The surface this antibody covers on aspartate 1-decarboxylase from Fibrobacterota is a patchwork of strands, loops and a little helix, with aromatic and aliphatic side chains lying among charged ones. The binder is an Fv, made of a heavy and a light variable domain. All structures here are predicted, and every verdict on binding is computed from them rather than measured.

The target sequence is: MTRRFLSAKLRDIVVTGAFIDYEGSITLDENYLEQTGILPFEEVHVLNVDTGTRFVTYAIKGKRGSGAVELNGPAAHLGKPGDRIMVLTYAYLTAEDIPHHKPRIVSILPK

The starting antibody is: VH: QVQLLESGAELARPGASVKLSCKASGYASSGPGWQWVRQRPGQGLEWIGAIDLDQDFIRYSQKFKGKATLTADTSSSTASMQLSSLASEDSAVYYCARWYKIFYYWGQGTSVTVSS VL: DIQMTQSPSSLSASLGGKVTITCKANQDISSYVAWYQHKPGKGPRLLIYYTSSLASGISSRFSGSGSGRDYSFSISNLEPEDAATYYCLQQYSKRLTFGGGTKLEIK

This is the structural model for those sequences.
Amino acid sequence: MTRRFLSAKLRDIVVTGAFIDYEGSITLDENYLEQTGILPFEEVHVLNVDTGTRFVTYAIKGKRGSGAVELNGPAAHLGKPGDRIMVLTYAYLTAEDIPHHKPRIVSILPK
Amino acid sequence: QVQLLESGAELARPGASVKLSCKASGYASSGPGWQWVRQRPGQGLEWIGAIDLDQDFIRYSQKFKGKATLTADTSSSTASMQLSSLASEDSAVYYCARWYKIFYYWGQGTSVTVSS
Amino acid sequence: DIQMTQSPSSLSASLGGKVTITCKANQDISSYVAWYQHKPGKGPRLLIYYTSSLASGISSRFSGSGSGRDYSFSISNLEPEDAATYYCLQQYSKRLTFGGGTKLEIK
């Protein structure tokens, strides 16, 4: 039996672009991906603090150090530059994994 | 401080080609792609095209397909536009732009003059 | 393609007055409208973004409003430096589209 647990949470980030013409995804600064352990093309849940919406997409790498938080394609309908968001991932854990699981929670300070 | 530096003025004969460049520095050096726009004397601003190699995105205004060719070099934060088969109506000021956070930064403009 | 119909094409107004410029899109652009000032020899200067937000360092004499397809831009207490051409820009799509422009002359 597996159960679904929070794996990573990236919080205190602000959208830096919304580009309806791009392939659907969320672009995240490579540093943010590394700090959370989120992999390129990994499924992510995005919570928009300013609108209260939640949606699912996948992450792609942004240029390291750019501060990129970009909503691409259909995701661009669900937020705008300046919106505060959180990005979450979940993992299925076995009974053997659960006692050792520690989600990675990363807060990005305002620049 | 200057964020986008465009190449210098061009004087060309009809039928020739020119290559314009735009280099980003500072905060603009890592933006998502590039935009190109022109203004002919006495006319409004016209969109030419956009390029973002990281997103596999190159798009042209229908008017400029075959006229403009966009390229970019992410390692040097430089974009280029080649204008081919120049005619007198291509005499204009050409601007590059780059998105940073919530708006576009624009270059100062590059004048292209096509004279017979 | 998104089309922006800007009117009027030209305006003449007195110092201290107020002018209003409109843009209508041919589709809903979700408030992704910016307003630019353009003077010869300089790049376009951002005044308003996302319909009504004032760009950093821009006087509150500039304002914007609208939604859906219909957008407006106003300049109050006109100054000599406001003589320029003004453009709306839709930023809903990376295929950027400008309005036709409005040339403002100060009498």

Numbering runs sequentially along each chain, without an antibody numbering scheme. Antibody residues are marked heavy or light, and unmarked residues belong to the target. Each mutant is built on, and compared with, the best design so far, called the template.

The first mutant combines heavy S30R, heavy K101F and light K94R, and is likely a large setback. In the template, heavy S30 rests against K63, heavy K101 grazes T16, G17 and P81, and light K94 lies along F19, D21 and Y22. The mutant has no reliable modelled placement, so its contacts are unknown. Arginine beside K63 could be repelled, but no single change can be blamed.

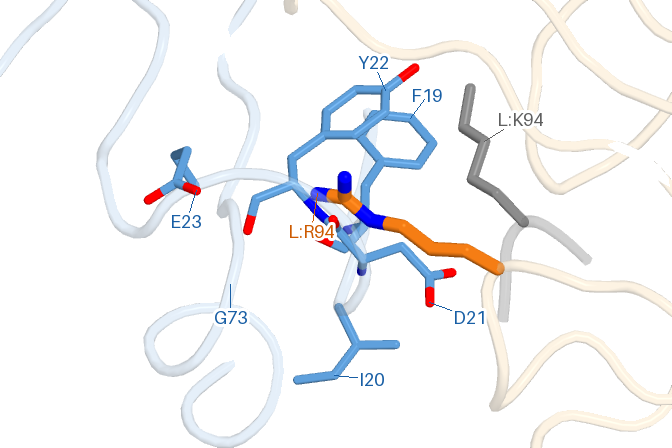
Light K94R is overlaid on the template near F19, D21 and Y22, with the old side chain gray, the new one orange and target residues blue. Throughout, dashed lines are the polar contacts of just the one model drawn; the text counts only contacts that most of the models share.

Together, heavy P32G, heavy F57I and light Y32H greatly weaken the predicted association. Heavy P32 normally meets F19 and E70, heavy F57 covers D21 and Y22, and light Y32 touches P81 and hydrogen-bonds to the G79 backbone. No convincing complex emerges. Replacing rigid proline with flexible glycine might loosen the first heavy loop, though that remains a guess.

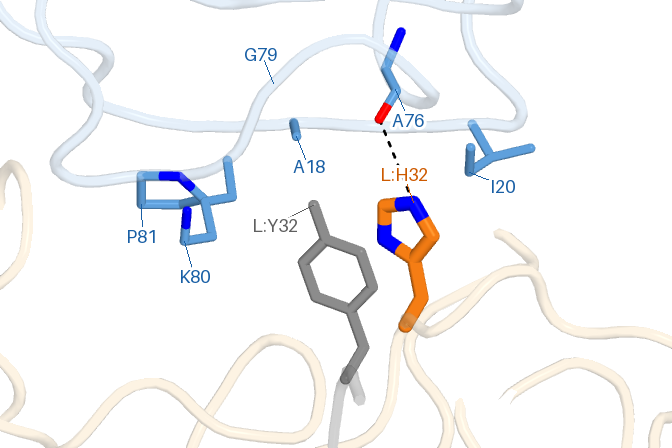
Light Y32H is shown near G79, K80 and P81.

It seems that the mutant with heavy S30T, heavy P32D and light S93T binds far less strongly than the template in the model. Its position is too uncertain to show whether light T93 keeps the serine's hydrogen bond to D21. Aspartate at heavy 32 is a plausible culprit, since it would put negative charge beside E70 and the nonpolar ring of F19.

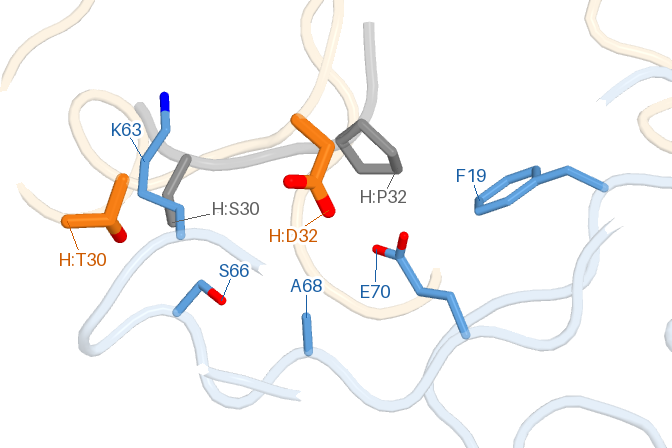
Heavy P32D and heavy S30T are shown with F19, K63 and E70.

Pairing heavy Q55L with light K94R is predicted to strongly disfavor complex formation. Both original residues touch Y22, and light K94 also hydrogen-bonds to it and, through its backbone, to D21. The mutant cannot be placed with confidence, and the old contacts do not explain why.

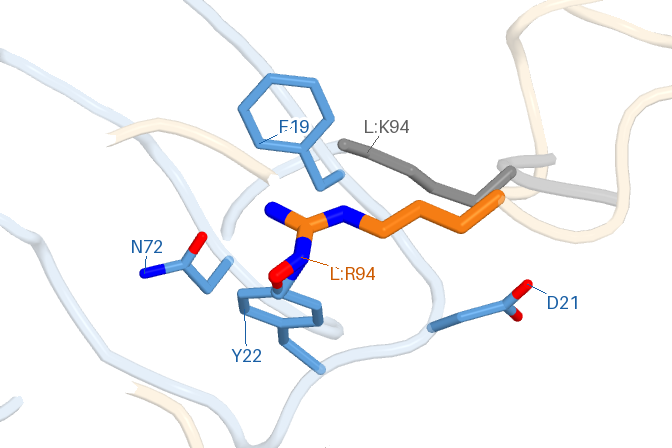
Light K94R is shown beside F19, D21 and Y22.

The combination of heavy Q55G, heavy W99Y and heavy I102N is likely a major step backward, with no dependable structure. Heavy W99 spans G17, F19 and P81 and hydrogen-bonds to the T16 backbone, an arrangement tyrosine may be unable to copy. The other changes also alter contacts, heavy 55 with Y22 and heavy 102 with P81, so the cause is unresolved.

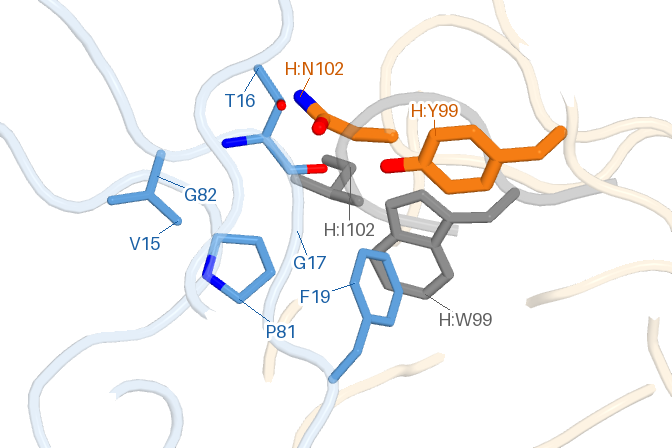
Heavy W99Y and heavy I102N are overlaid on the template near T16, F19 and P81.

Relative to the template, heavy D54N, light Y92L and light K94R strengthen the predicted association. Heavy 54, previously without a steady contact, now hydrogen-bonds to the K61 backbone. Light L92 keeps the tyrosine's contact with H77 and adds I20, a natural partner for leucine. Light R94 retains the hydrogen bonds to D21 and Y22, so arginine is tolerated here. Elsewhere, heavy Q55 gains a hydrogen bond to T27, light Y32 gains one to the A76 backbone, and heavy S30 reaches S66. Credit cannot be divided, and all three changes enter the template.

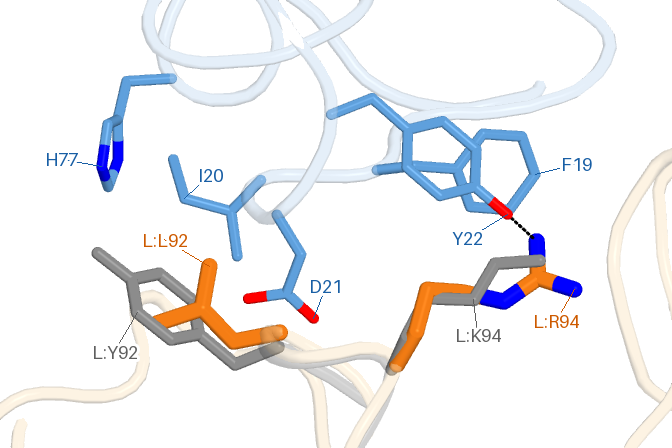
Light K94R and light Y92L are shown with F19, I20, D21, Y22 and H77.

With heavy Q55L alone, predicted binding is about as strong as the template's. Leucine still leans on Y22 but cannot hydrogen-bond to T27. Heavy D52 loses Y22 and heavy P32 loses E70, while light R94 gains a salt bridge to D21. These shifts may cancel, and the template keeps its glutamine.

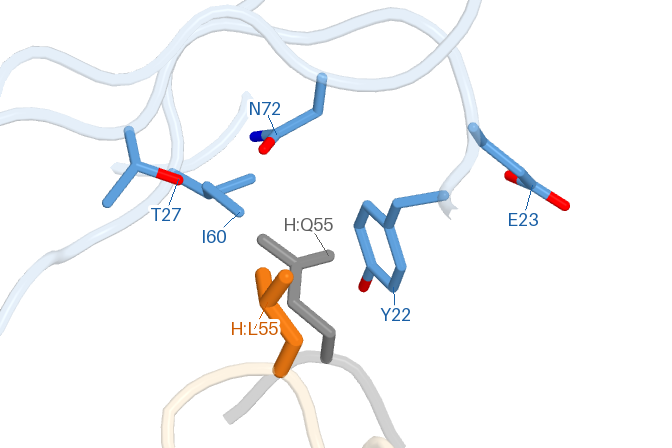
Heavy Q55L is shown near Y22, T27 and I60.

Heavy K101L seems to sharply disfavor the computed complex, leaving no trustworthy arrangement. The lysine only brushes T16, G17 and P81, so its contacts do not account for the loss. Its charge or its influence on loop shape may matter. Either way, a residue with little contact is not necessarily free to change.

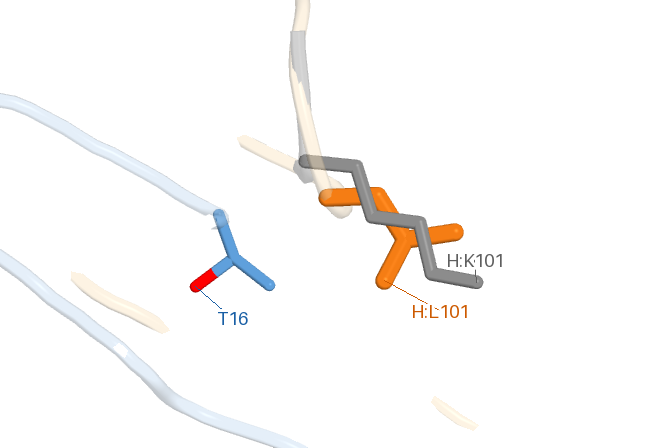
Heavy K101L is shown next to T16.

Light Y32G is likely an improvement. The tyrosine touches A18 and P81 and hydrogen-bonds to the backbones of A76 and G79, whereas glycine makes no lasting contact. Its neighbors gain instead: light Y50 meets P81, light S93 meets I20 and light R94 lies against D21. Heavy N54 loses its bond to K61, and heavy W99 leaves G17. Removing the ring may let the light loops settle more comfortably, a reminder that a well-connected residue can still be in the way. The glycine joins the template.

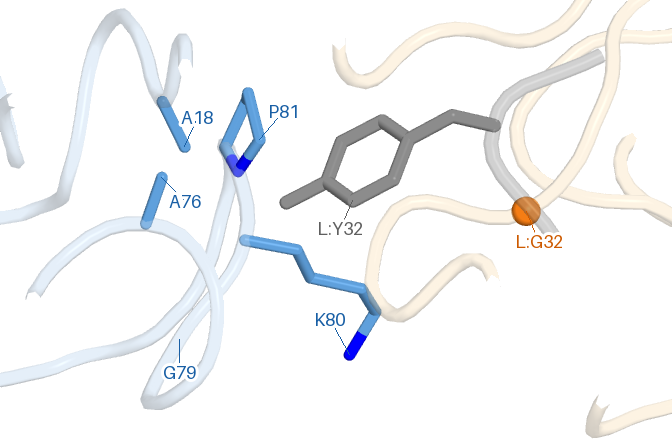
Light Y32G is shown with A18, A76, G79 and P81.

Heavy F57I weakens the predicted association. Phenylalanine covers D21 and Y22, but isoleucine reaches only Y22, and light R94 stops leaning on that ring. Heavy L53 and heavy N54 find hydrogen bonds to K63 and E70, while heavy D52 ends up near the like charge of E70. The broad aromatic side chain probably holds this loop in a better position.

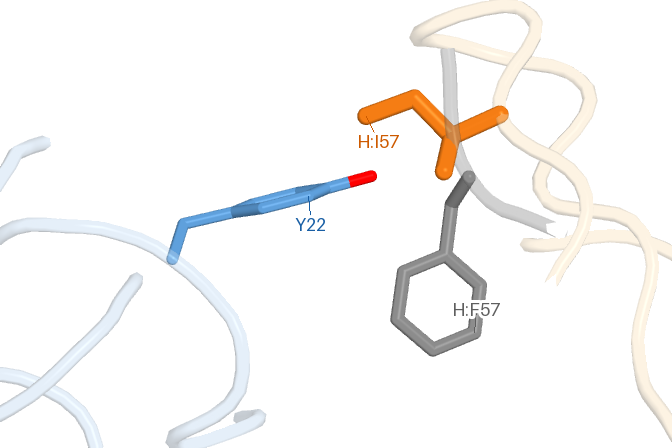
Heavy F57I is shown beside Y22, with the template overlaid on the mutant.

It seems that the mutant with heavy I102G and light Y50V binds more strongly than the template in the model. Heavy 102 hardly touches the target before or after. Light 50 gives up a hydrogen bond to the P81 backbone and now nestles against both K80 and P81. Heavy W99 regains G17 and heavy K101 settles onto T16, although light S93 leaves I20. Less bulk around P81 may allow a closer fit. Both changes are carried forward, with their separate effects unknown.

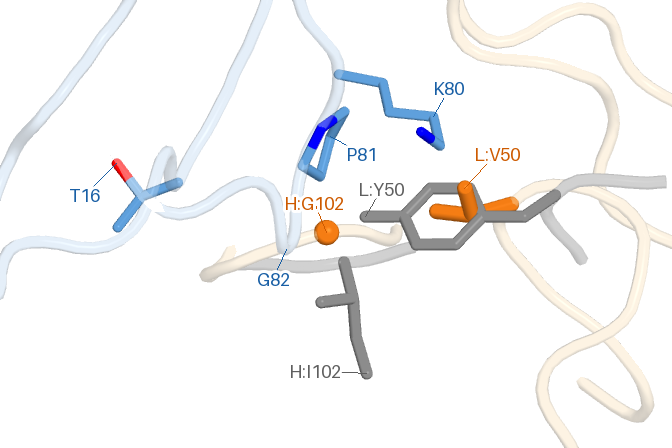
Light Y50V and heavy I102G are shown near T16, K80 and P81.

Light V50I with light L92F is predicted to strongly disfavor complex formation. Light F92 keeps the leucine's contacts with I20 and A76, including a backbone-to-backbone hydrogen bond with I20, and adds H77. However, light I50 loses K80, heavy W99 loses P81 and heavy P32 loses E70. The larger side chains may be wedging other parts of the interface apart.

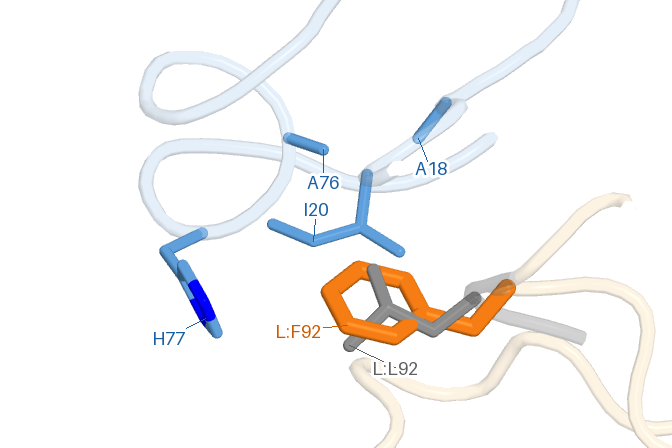
Light L92F is shown with I20, A76 and H77.

Light L92W with light S93Y is likely a setback. Light W92 reaches H77 but loses the backbone bond to I20, and light Y93 lies against I20 and D21 without the serine's hydrogen bond to D21. Heavy S30 touches K63, while heavy W99 again leaves P81. Added aromatic surface appears a poor trade for well-placed hydrogen bonds.

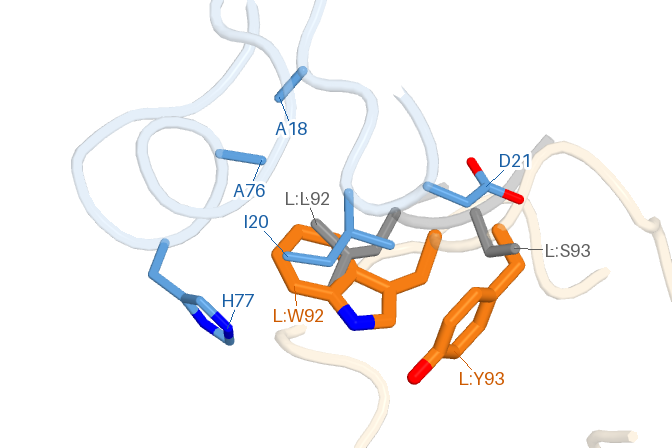
Light L92W and light S93Y are shown with I20, D21, A76 and H77.

Heavy K101S and light R94N together greatly weaken the predicted association, and no placement is credible. Each replaces a long, positive side chain with a short, neutral one. Serine may fall short of T16, and asparagine probably cannot stretch along F19 and Y22 as arginine does. Either loss could be responsible.

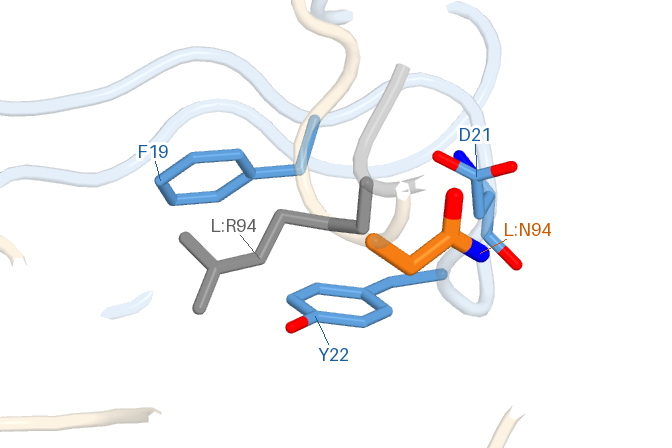
Light R94N is overlaid on the template near F19, D21 and Y22.

The mutant with heavy N54Q, heavy W99I and heavy G102S is expected to bind far less strongly, and the model cannot settle on a complex. Heavy N54 and heavy G102 only skim the target, so suspicion falls on heavy W99I, though it is not tested alone. Isoleucine lacks both the broad ring that covers G17, F19 and P81 and a side-chain donor for the T16 backbone.

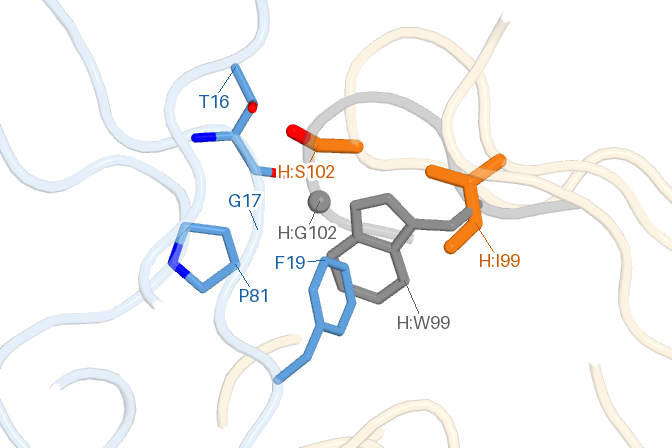
Heavy W99I and heavy G102S are overlaid on the template near T16, G17, F19 and P81.

Heavy Q55N with light S30E seems to heavily disfavor the computed complex, whose geometry becomes unreliable. Asparagine may not reach T27, but leucine gave up that bond without a net penalty. Light S30 just grazes A76, H77 and K80, where glutamate adds bulk and charge. The contacts offer no clear explanation.

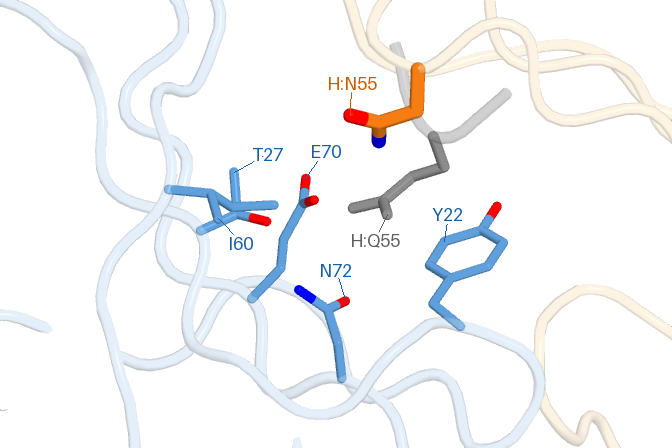
Heavy Q55N is overlaid on the template near Y22, T27 and E70.

The combination of heavy Q55R, heavy F57I and heavy G102F is likely a wash. Heavy R55 keeps Y22 and T27 and adds a salt bridge to E70, while heavy F102 reaches V14, P81 and G82, and light S93 regains I20. Against that, heavy I57 loses D21, heavy P32 loses E70, heavy D52 eases off Y22 and light V50 leaves P81. The gains may offset the cost heavy F57I showed alone. The template stays.

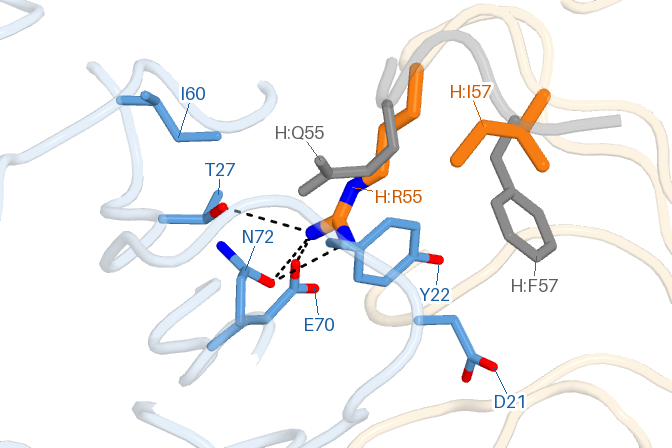
Heavy Q55R and heavy F57I are shown with D21, Y22, T27 and E70.

The best design therefore carries heavy D54N and I102G with light Y32G, Y50V, Y92L and K94R. It is predicted to bind far better than the starting antibody, with a confidently modelled interface.

Its sequence is: VH: QVQLLESGAELARPGASVKLSCKASGYASSGPGWQWVRQRPGQGLEWIGAIDLNQDFIRYSQKFKGKATLTADTSSSTASMQLSSLASEDSAVYYCARWYKGFYYWGQGTSVTVSS VL: DIQMTQSPSSLSASLGGKVTITCKANQDISSGVAWYQHKPGKGPRLLIYVTSSLASGISSRFSGSGSGRDYSFSISNLEPEDAATYYCLQQLSRRLTFGGGTKLEIK

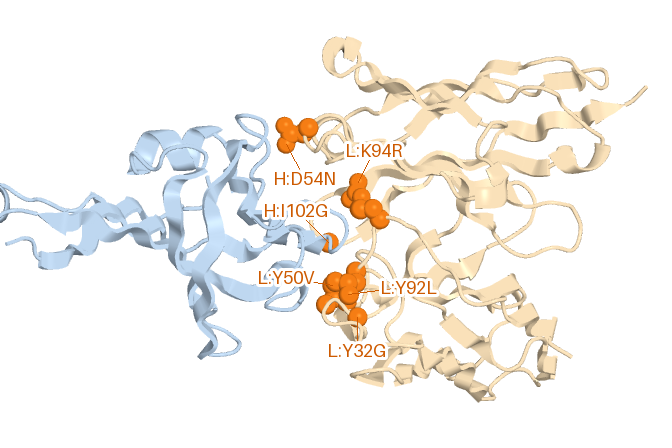
The final complex has the target in pale blue, the antibody in pale orange and the changed side chains as orange spheres.

For this target, the predictions favor a binder built around the stretch from T16 to Y22 and the loop at K80 and P81. They favor tryptophan at heavy 99 to cover F19 and P81 and bond to the T16 backbone, lysine at heavy 101, and proline at heavy 32 against F19 and E70. Around D21 and Y22, they favor an aromatic ring at heavy 57, a hydrogen-bonding aspartate at heavy 52, serine at light 93 and a long, positive side chain at light 94. Heavy 55 is more forgiving, accommodating glutamine, leucine or, alongside other changes, arginine.

Near I20, A76 and P81, the predictions favor modest size: leucine at light 92, valine at light 50, and glycine at light 32 and heavy 102, although only light 32 is tested alone. They argue against large rings at light 92 and 93, replacing heavy W99 or K101, and adding contacts in one place at the expense of the fit elsewhere.